A binder for this site has to cover a long, mostly hydrophobic strip of helical surface while accommodating the charged and polar side chains along its edges. Leucines, valines and a few aromatic rings lie close to lysines, arginines and glutamates. The target is a coiled coil domain-containing protein from Desulfobulbaceae, and the sequence used may be just one domain of it.

Target sequence: MNEKVAFHEKINSEFELVQIRFAEFKAQAKRLKLENQINQHAKRVEDLEQKVNATKTKLKEFKEADDDSWELLKDGVENTWTDLQATLQDTLETFKE

The starting design is a minibinder of 63 residues that meets the target with two helices: MTEEEKERIRIAAIKYQAIYELLKDVYEAMAEAGFPDKARELKELLEALEDLYKELEEELEAA

Predicted structure:
């Protein structure tokens, strides 16, 4: 086998090894992205559960309010609702693909 | 996808669906309590939340 043929075979083998290693890198990056997405779903669900419960609590307080506290509790309902809506919107935008 | 990853996604989908149902109840309570403009802003988000958990369910079936 002459030196020219041996050189070309070496280059082809090295190229194939690079392709294999690049494919392995891409597979690992995909796995890390999936793991991150799963963790984010768990976090967002917990955040949403907390804010839904806070809104329900304020609505209950508002419905039970007397005339002296009514306007303050109305503001509390609006604030907890705004926070809930923002959290839901951010969650949906995070996974909108 | 591993069985553990599938289970975590399934739990998330179930919880998103539960949140969707709770938000419908909160929406009605908000409108009844005199906050209809706030309730109206939620409609598109509810539809998007339903799309989200249904997409997770579809991913589980494909996996």
């Amino acid at each position: 086998m002459n030196e020219k043929v041996a050189f070309h075979e070496k280059i082809n083998s090295e190229f194939e090894l690079v392709q294999i290693r690049f494919a392995e890198f891409k597979a690992q990056a995909k796995r890390l992205k999936l793991e991150n997405q799963i963790n984010q779903h768990a976090k967002r669900v917990e955040d949403l559960e907390q804010k839904v419960n806070a809104t329900k609590t304020k609505l209950k307080e508002f419905k039970e309010a007397d005339d002296d506290s009514w306007e303050l509790l109305k503001d509390g309902v609006e604030n907890t609702w705004t926070d809930l809506q923002a959290t839901l919107q951010d969650t949906l935008e995070t996974f909108k693909e | 996808m591993t069985e553990e990853e599938k289970e975590r996604i399934r739990i998330a989908a179930i919880k998103y669906q539960a949140i969707y149902e709770l938000l419908k109840d909160v929406y009605e309570a908000m409108a009844e309590a005199g906050f209809p403009d706030k309730a109206r802003e939620l409609k598109e988000l509810l539809e998007a939340l339903e799309d989200l958990y249904k997409e997770l369910e579809e991913e589980l079936e494909a996996a």

All structures and outcomes here are computed from a structural model, so they are plausible predictions that no measurement has confirmed. Each trial edits the running best, initially the starting design, and edited residues always belong to the binder.

## Trial 1: Lys15 and Leu49

Problem: Lys15 in helix 1 lies against target Val45, and Leu49 in helix 2 against target Leu88 and Leu92. What do Lys15→His and Leu49→Ile do together?

Solution: The variant ranks far worse and is dropped. It cannot be placed reliably on the target, so its contacts are unknown. Both new residues favor helices less than the old ones, which may contribute, but their effects cannot be separated.

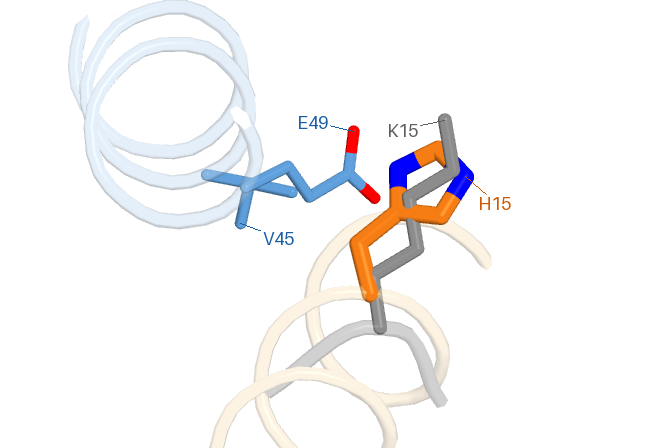
Lys15→His is overlaid on the earlier design's pose near target Val45 and Glu49, with the old side chain gray, the new one orange and target residues blue. These views use one predicted model apiece and draw its polar contacts as dashes; the text goes by what most predictions agree on, which may be fewer bonds.

## Trial 2: Leu42

Problem: Leu42 in helix 2 rests on target Trp81. How does Leu42→Val fare?

Solution: The modelled interaction gets weaker, so leucine stays. Valine still touches the tryptophan, but its shorter, β-branched side chain probably covers the ring less well and suits the helix less.

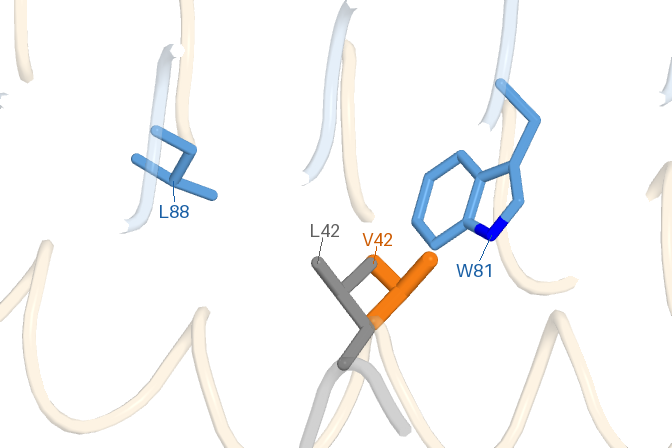
Leu42→Val is shown with target Trp81 and Leu88.

## Trial 3: Thr2 and Glu32

Problem: Thr2 in the N-terminal loop grazes target Arg31, while Glu32 in helix 1 just reaches target Lys63. What follows from Thr2→Tyr and Glu32→Lys?

Solution: The ranking hardly moves, and neither edit is kept. Tyrosine lies against target Arg31, while the new lysine finds no lasting partner. These positions may matter little, or their effects may cancel.

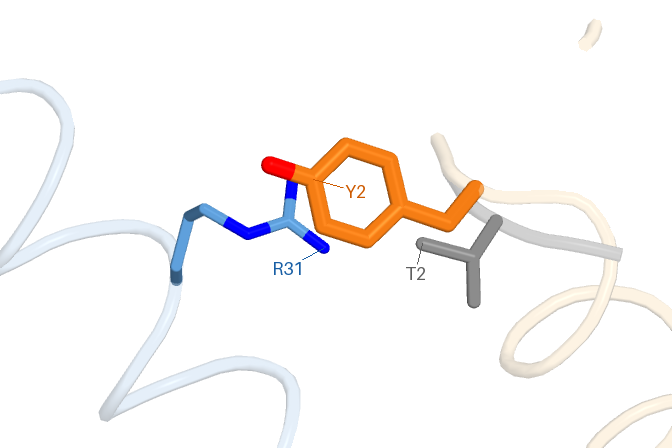
Thr2→Tyr is shown beside target Arg31.

## Trial 4: Met30

Problem: Met30 in helix 1 sits among target Leu59, Val77 and Trp81. What happens with Met30→Phe?

Solution: This design ranks better and becomes the running best. Phe30 contacts target Leu59 and Trp81, and its rigid ring probably fits this hydrophobic patch better than flexible methionine. Elsewhere some packing is lost, but binder Glu32 and Lys38 form salt bridges with target Lys63 and Glu78, respectively, and binder Glu41 gains a hydrogen bond to target Trp81.

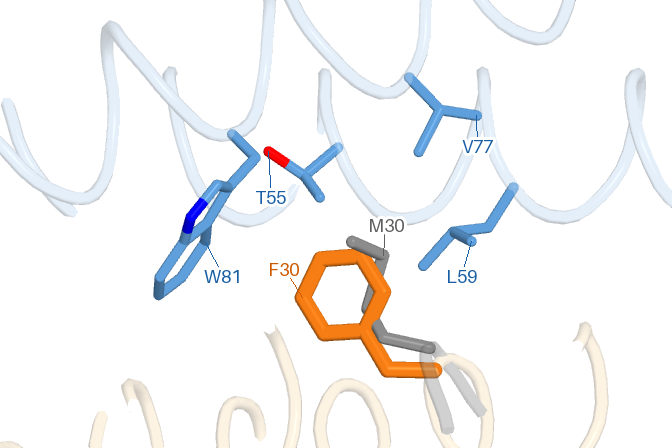
Met30→Phe is shown among target Thr55, Leu59, Val77 and Trp81.

## Trial 5: Met1 and Glu5

Problem: The N-terminal Met1 touches target Leu34, and Glu5 in helix 1 touches target Ile38. How do Met1→Trp and Glu5→Val affect the design?

Solution: The modelled interaction gets much weaker, and both edits are discarded. Trp1 meets target Arg31 and Leu34, Val5 shifts to target Glu35, and binder Glu59 gains a salt bridge to target Lys30. These contacts do not explain the decline or show which edit causes it.

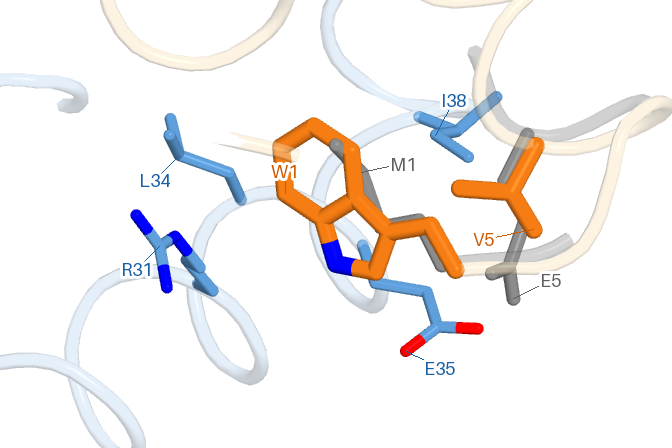
Met1→Trp and Glu5→Val are shown with target Arg31, Leu34, Glu35 and Ile38.

## Trial 6: Leu22 and Ala33

Problem: In helix 1, Leu22 contacts target Val52 and Ala33 contacts target Phe62. What comes of Leu22→Trp with Ala33→Glu?

Solution: The pair ranks about the same and is not adopted. Trp22 spreads over target Val52, Thr55, Lys56 and Leu84, but Glu33 holds no steady contact, and binder Ile19, Leu23 and Val26 each lose one. The large ring may simply trade its neighbors' packing for its own.

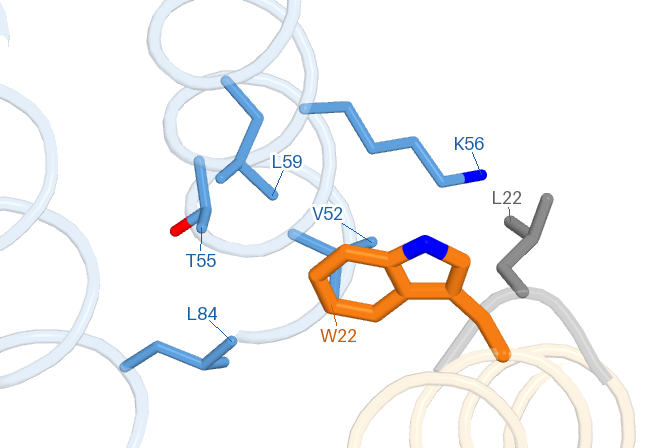
Leu22→Trp is shown with target Val52, Thr55, Lys56, Leu59 and Leu84.

## Trial 7: Leu42 and Ala48

Problem: In helix 2, Leu42 meets target Trp81 and Ala48 meets target Leu92. What do Leu42→Lys and Ala48→Met do?

Solution: The design ranks far worse, leaving the running best unchanged. Met48 still touches target Leu92, whereas Lys42 has no stable contact with the target. Losing leucine's cover of target Trp81 is the likelier cause, in line with trial 2, although this pair does not isolate it.

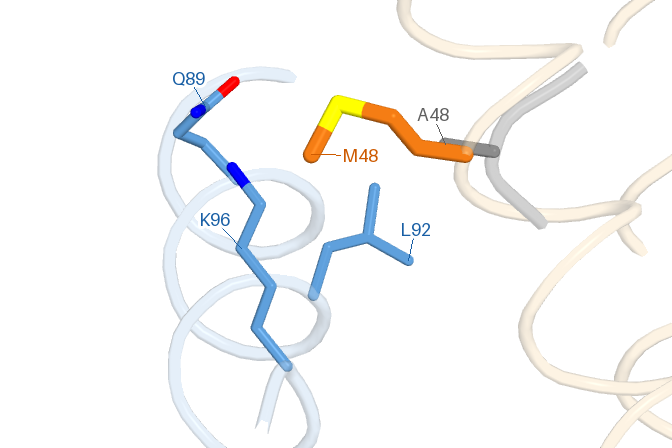
Ala48→Met is shown near target Gln89, Leu92 and Lys96.

## Trial 8: Tyr16 and Lys38

Problem: Tyr16 in helix 1 hydrogen-bonds to target His41 and nestles among that residue and target Val45, Leu48 and Thr91. Lys38 in helix 2 forms a salt bridge with target Glu78 and touches target Trp81. What is the effect of Tyr16→Lys and Lys38→Arg?

Solution: The modelled interaction is far weaker, and the edits are dropped. No dependable arrangement of the complex emerges. Arginine preserves the charge at position 38, so suspicion falls mainly on replacing a well-packed ring with a charged chain.

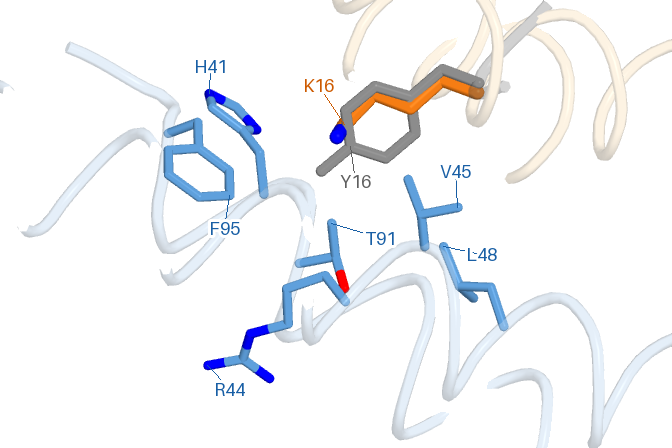
Tyr16→Lys is overlaid on the earlier design's pose near target His41, Val45, Leu48 and Thr91.

## Trial 9: Met1

Problem: Met1 lies against target Leu34 at the start of the binder. How does Met1→Ile compare?

Solution: It ranks worse, so methionine remains. Isoleucine keeps the contact, but binder Glu5 now sits near the like-charged target Glu35, and binder Lys38 loses its salt bridge. Methionine's flexibility may allow a more comfortable fit at this end.

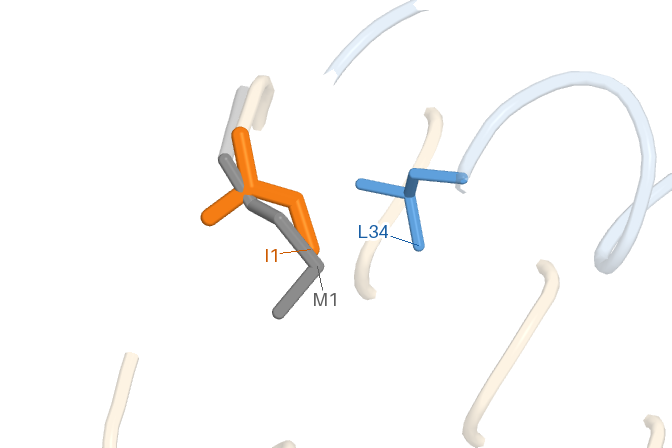
Met1→Ile is shown beside target Leu34.

## Trial 10: Glu41

Problem: Glu41 in helix 2 hydrogen-bonds to target Trp81 and Gln85. What does Glu41→Asp change?

Solution: The modelled interaction is essentially unchanged, and glutamate stays. The shorter aspartate only brushes the two partners. Those hydrogen bonds apparently add little, perhaps because water can replace them.

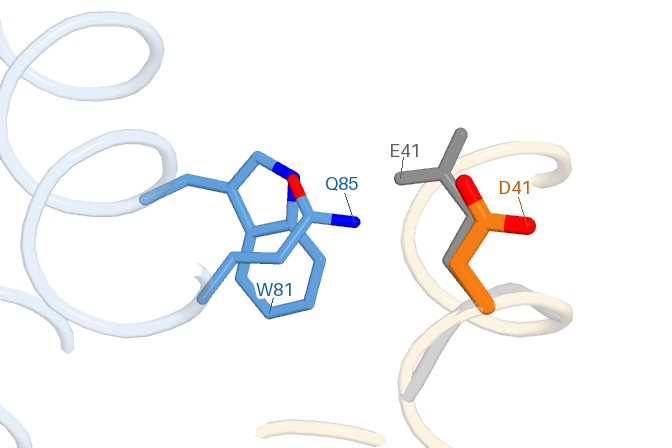
Glu41→Asp is shown with target Trp81 and Gln85.

## Trial 11: Glu5 and Tyr16

Problem: In helix 1, Glu5 touches target Ile38, while Tyr16 hydrogen-bonds to target His41 and also contacts target Val45, Leu48 and Thr91. Where do Glu5→Val and Tyr16→His leave the design?

Solution: It ranks far worse and is set aside. Its position on the target is too uncertain to assign contacts. Histidine is smaller and more polar than tyrosine and may fill the site poorly, but Glu5→Val also appears in trial 5 and could share the blame.

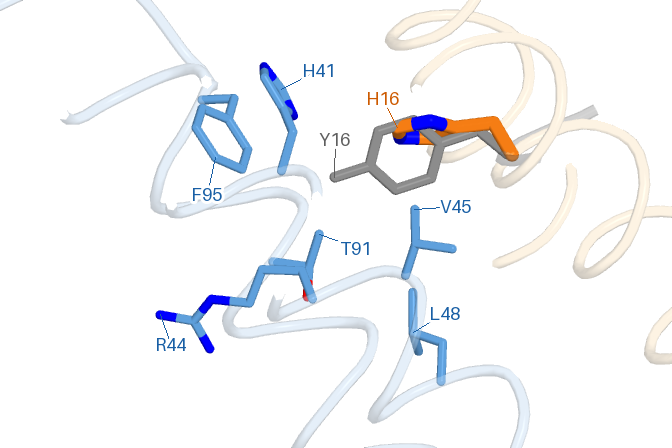
Tyr16→His is overlaid on the earlier design's pose near target His41, Val45, Leu48 and Thr91.

## Trial 12: Arg8 and Leu22

Problem: Arg8 in helix 1 touches target Ile38 and hydrogen-bonds to target Asn39. Farther along, Leu22 rests on target Val52. What results from Arg8→Glu and Leu22→Asp?

Solution: The modelled interaction gets stronger, and both edits join Phe30 in the running best. Glu8 keeps the contact with target Ile38 without the hydrogen bond, and Asp22 forms a salt bridge with target Lys56, while binder Lys38 loses its own bridge. The new charge pair is a plausible reason for the gain, but neither edit is tested alone.

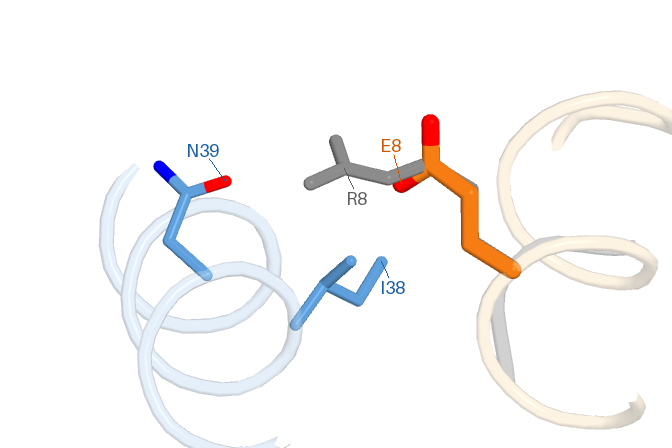
Arg8→Glu is shown with target Ile38 and Asn39.

## Trial 13: Glu5

Problem: Glu5 in helix 1 now forms a salt bridge with target Arg31 as well as touching target Ile38. How does Glu5→Gln fare?

Solution: The variant ranks level with the running best and is not kept. Glutamine gives up the salt bridge and lies against target Leu34 and Ile38, suggesting that the charge is dispensable when a similar shape remains.

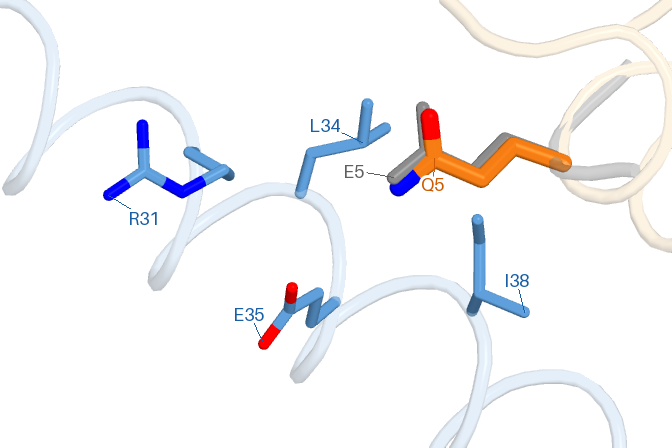
Glu5→Gln is shown among target Arg31, Leu34, Glu35 and Ile38.

## Trial 14: Ala33

Problem: Ala33, at the end of helix 1, touches target Phe62. What happens with Ala33→Phe?

Solution: The modelled interaction holds steady, so alanine stays. The ring reaches target Phe62 and Lys63, but binder Glu32 loses its salt bridge to that lysine. Extra bulk at this edge seems to bring no net benefit.

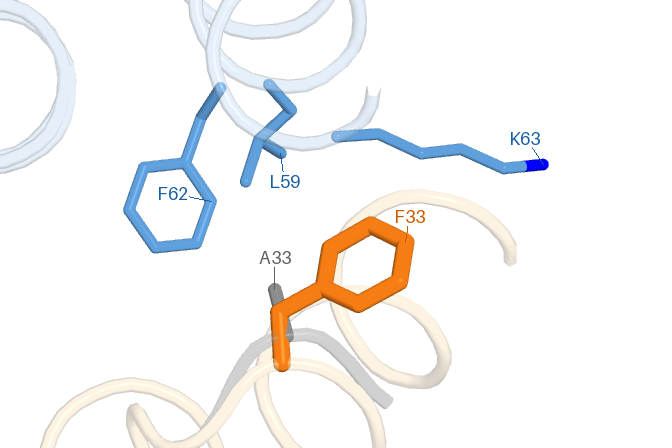
Ala33→Phe is shown with target Leu59, Phe62 and Lys63.

## Trial 15: Leu49

Problem: Leu49 in helix 2 sits against target Leu88. What does Leu49→Met do?

Solution: The ranking is much the same, and leucine is retained. Methionine reaches both target Leu88 and Leu92. Nearby, binder Leu23 gains packing while binder Leu45 loses some, so the flexible chain probably just redistributes hydrophobic contact.

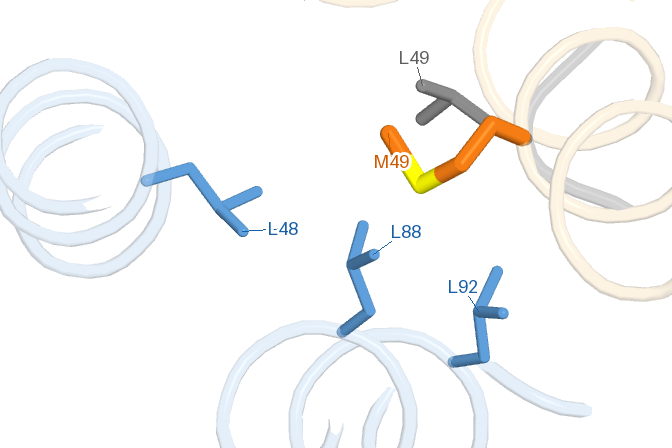
Leu49→Met is shown among target Leu48, Leu88 and Leu92.

## Trial 16: Glu32

Problem: Glu32 in helix 1 forms a salt bridge with target Lys63. What follows from Glu32→Gln?

Solution: There is no appreciable change in the modelled interaction, and the edit is not carried forward. Glutamine has no persistent target contact, which suggests that this peripheral salt bridge contributes little.

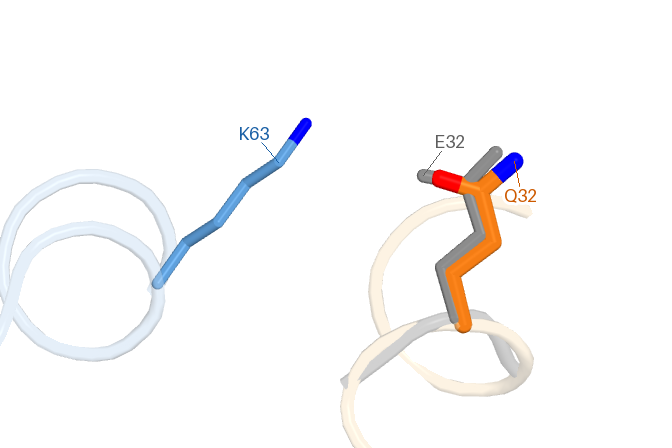
Glu32→Gln is shown beside target Lys63.

## Trial 17: Val26 and Ala48

Problem: Val26 in helix 1 leans on target Lys56, and Ala48 in helix 2 on target Leu92. How does the design respond to Val26→Ala and Ala48→Ile?

Solution: It ranks far worse, and both edits are rejected. The binder has no trustworthy placement from which to read contacts. Alanine may leave a gap at position 26, or isoleucine may crowd position 48. Trial 7 also enlarges Ala48, but likewise alongside another edit.

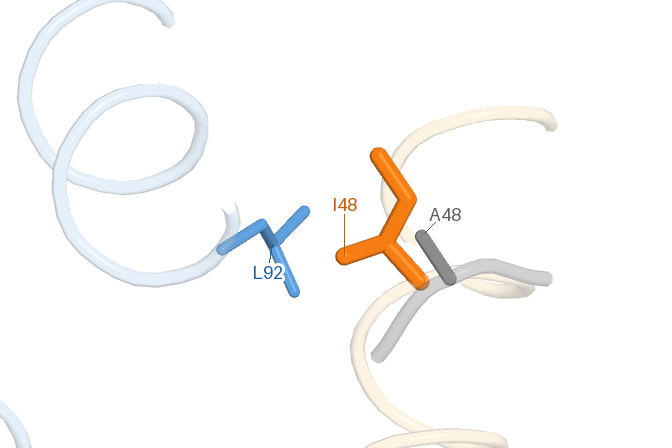
Ala48→Ile is overlaid on the earlier design's pose beside target Leu92.

## Trial 18: Glu32 and Phe35

Problem: Glu32 in helix 1 pairs with target Lys63, and Phe35, in the loop between the helices, contacts target Leu59, Phe62, Lys74 and Val77. What do Glu32→Thr and Phe35→Leu bring?

Solution: The modelled interaction weakens, so the running best stands. Neither new side chain keeps a steady hold on the target. Since trial 16 loses the same salt bridge without cost, the likelier cause is that leucine cannot span the patch the ring covers.

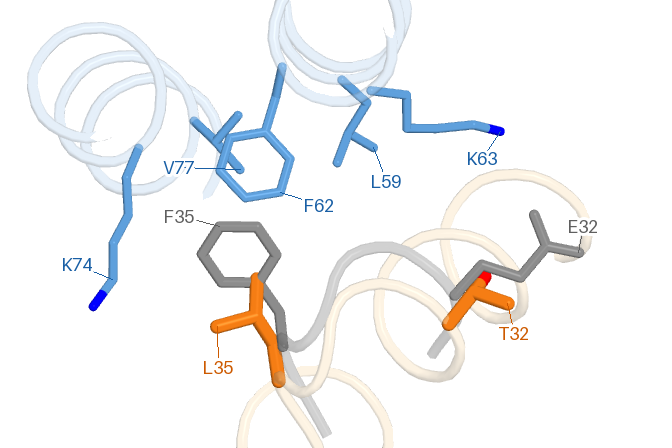
Glu32→Thr and Phe35→Leu are shown with target Leu59, Phe62, Lys63, Lys74 and Val77.

## Trial 19: Leu23

Problem: Leu23 in helix 1 touches target Val52. What is the effect of Leu23→Glu?

Solution: This variant ranks far worse and is discarded. Glutamate contacts target Val52 and Leu84, both nonpolar. Its carboxylate probably sheds water there without gaining a countercharge, unlike neighboring binder Asp22, which reaches a lysine.

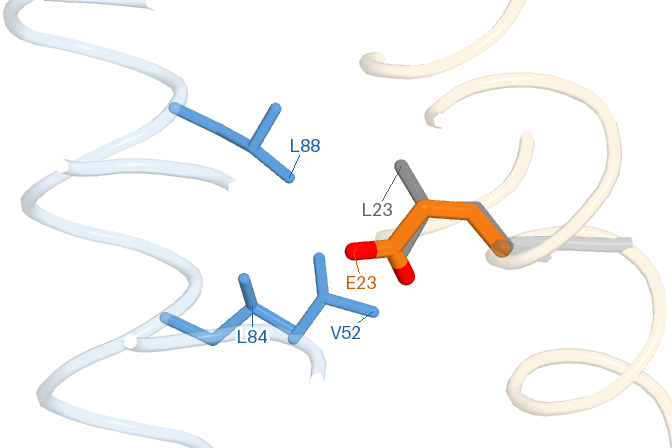
Leu23→Glu is shown among target Val52, Leu84 and Leu88.

## What the predictions favor

The best design overall comes from trial 12. It carries Arg8→Glu, Leu22→Asp and Met30→Phe, ranks far better than the start, and has a confidently predicted interface.

Final sequence: MTEEEKEEIRIAAIKYQAIYEDLKDVYEAFAEAGFPDKARELKELLEALEDLYKELEEELEAA

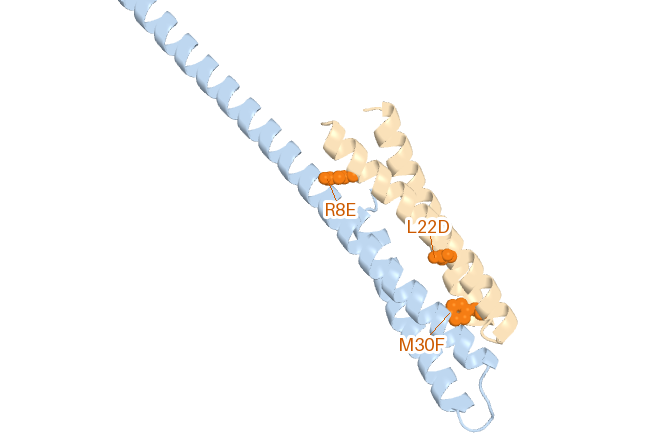
The final complex shows the target in pale blue and the binder in pale orange, with the side chains from Arg8→Glu, Leu22→Asp and Met30→Phe as orange spheres.

The predictions favor a well-fitted hydrophobic center. Single edits support phenylalanine at binder position 30 against target Leu59 and Trp81, leucine at 42 against the same tryptophan, and leucine at 23 against target Val52. At position 1, methionine is preferred to isoleucine. Paired edits suggest, less firmly, keeping binder Tyr16 beside target His41, binder Phe35 on the patch around target Phe62, and binder Val26 and Ala48 at their present sizes. Binder position 49 accepts leucine or methionine.

Along the edges, the predictions favor acidic residues at binder positions 8 and 22 as a pair, with the latter facing target Lys56. The polar contacts of binder Glu5, Glu32 and Glu41 can each be given up through a conservative edit with little effect, and a larger side chain at 33 brings no gain. The changes to avoid are putting charge into the hydrophobic center and shrinking the side chains that cover it.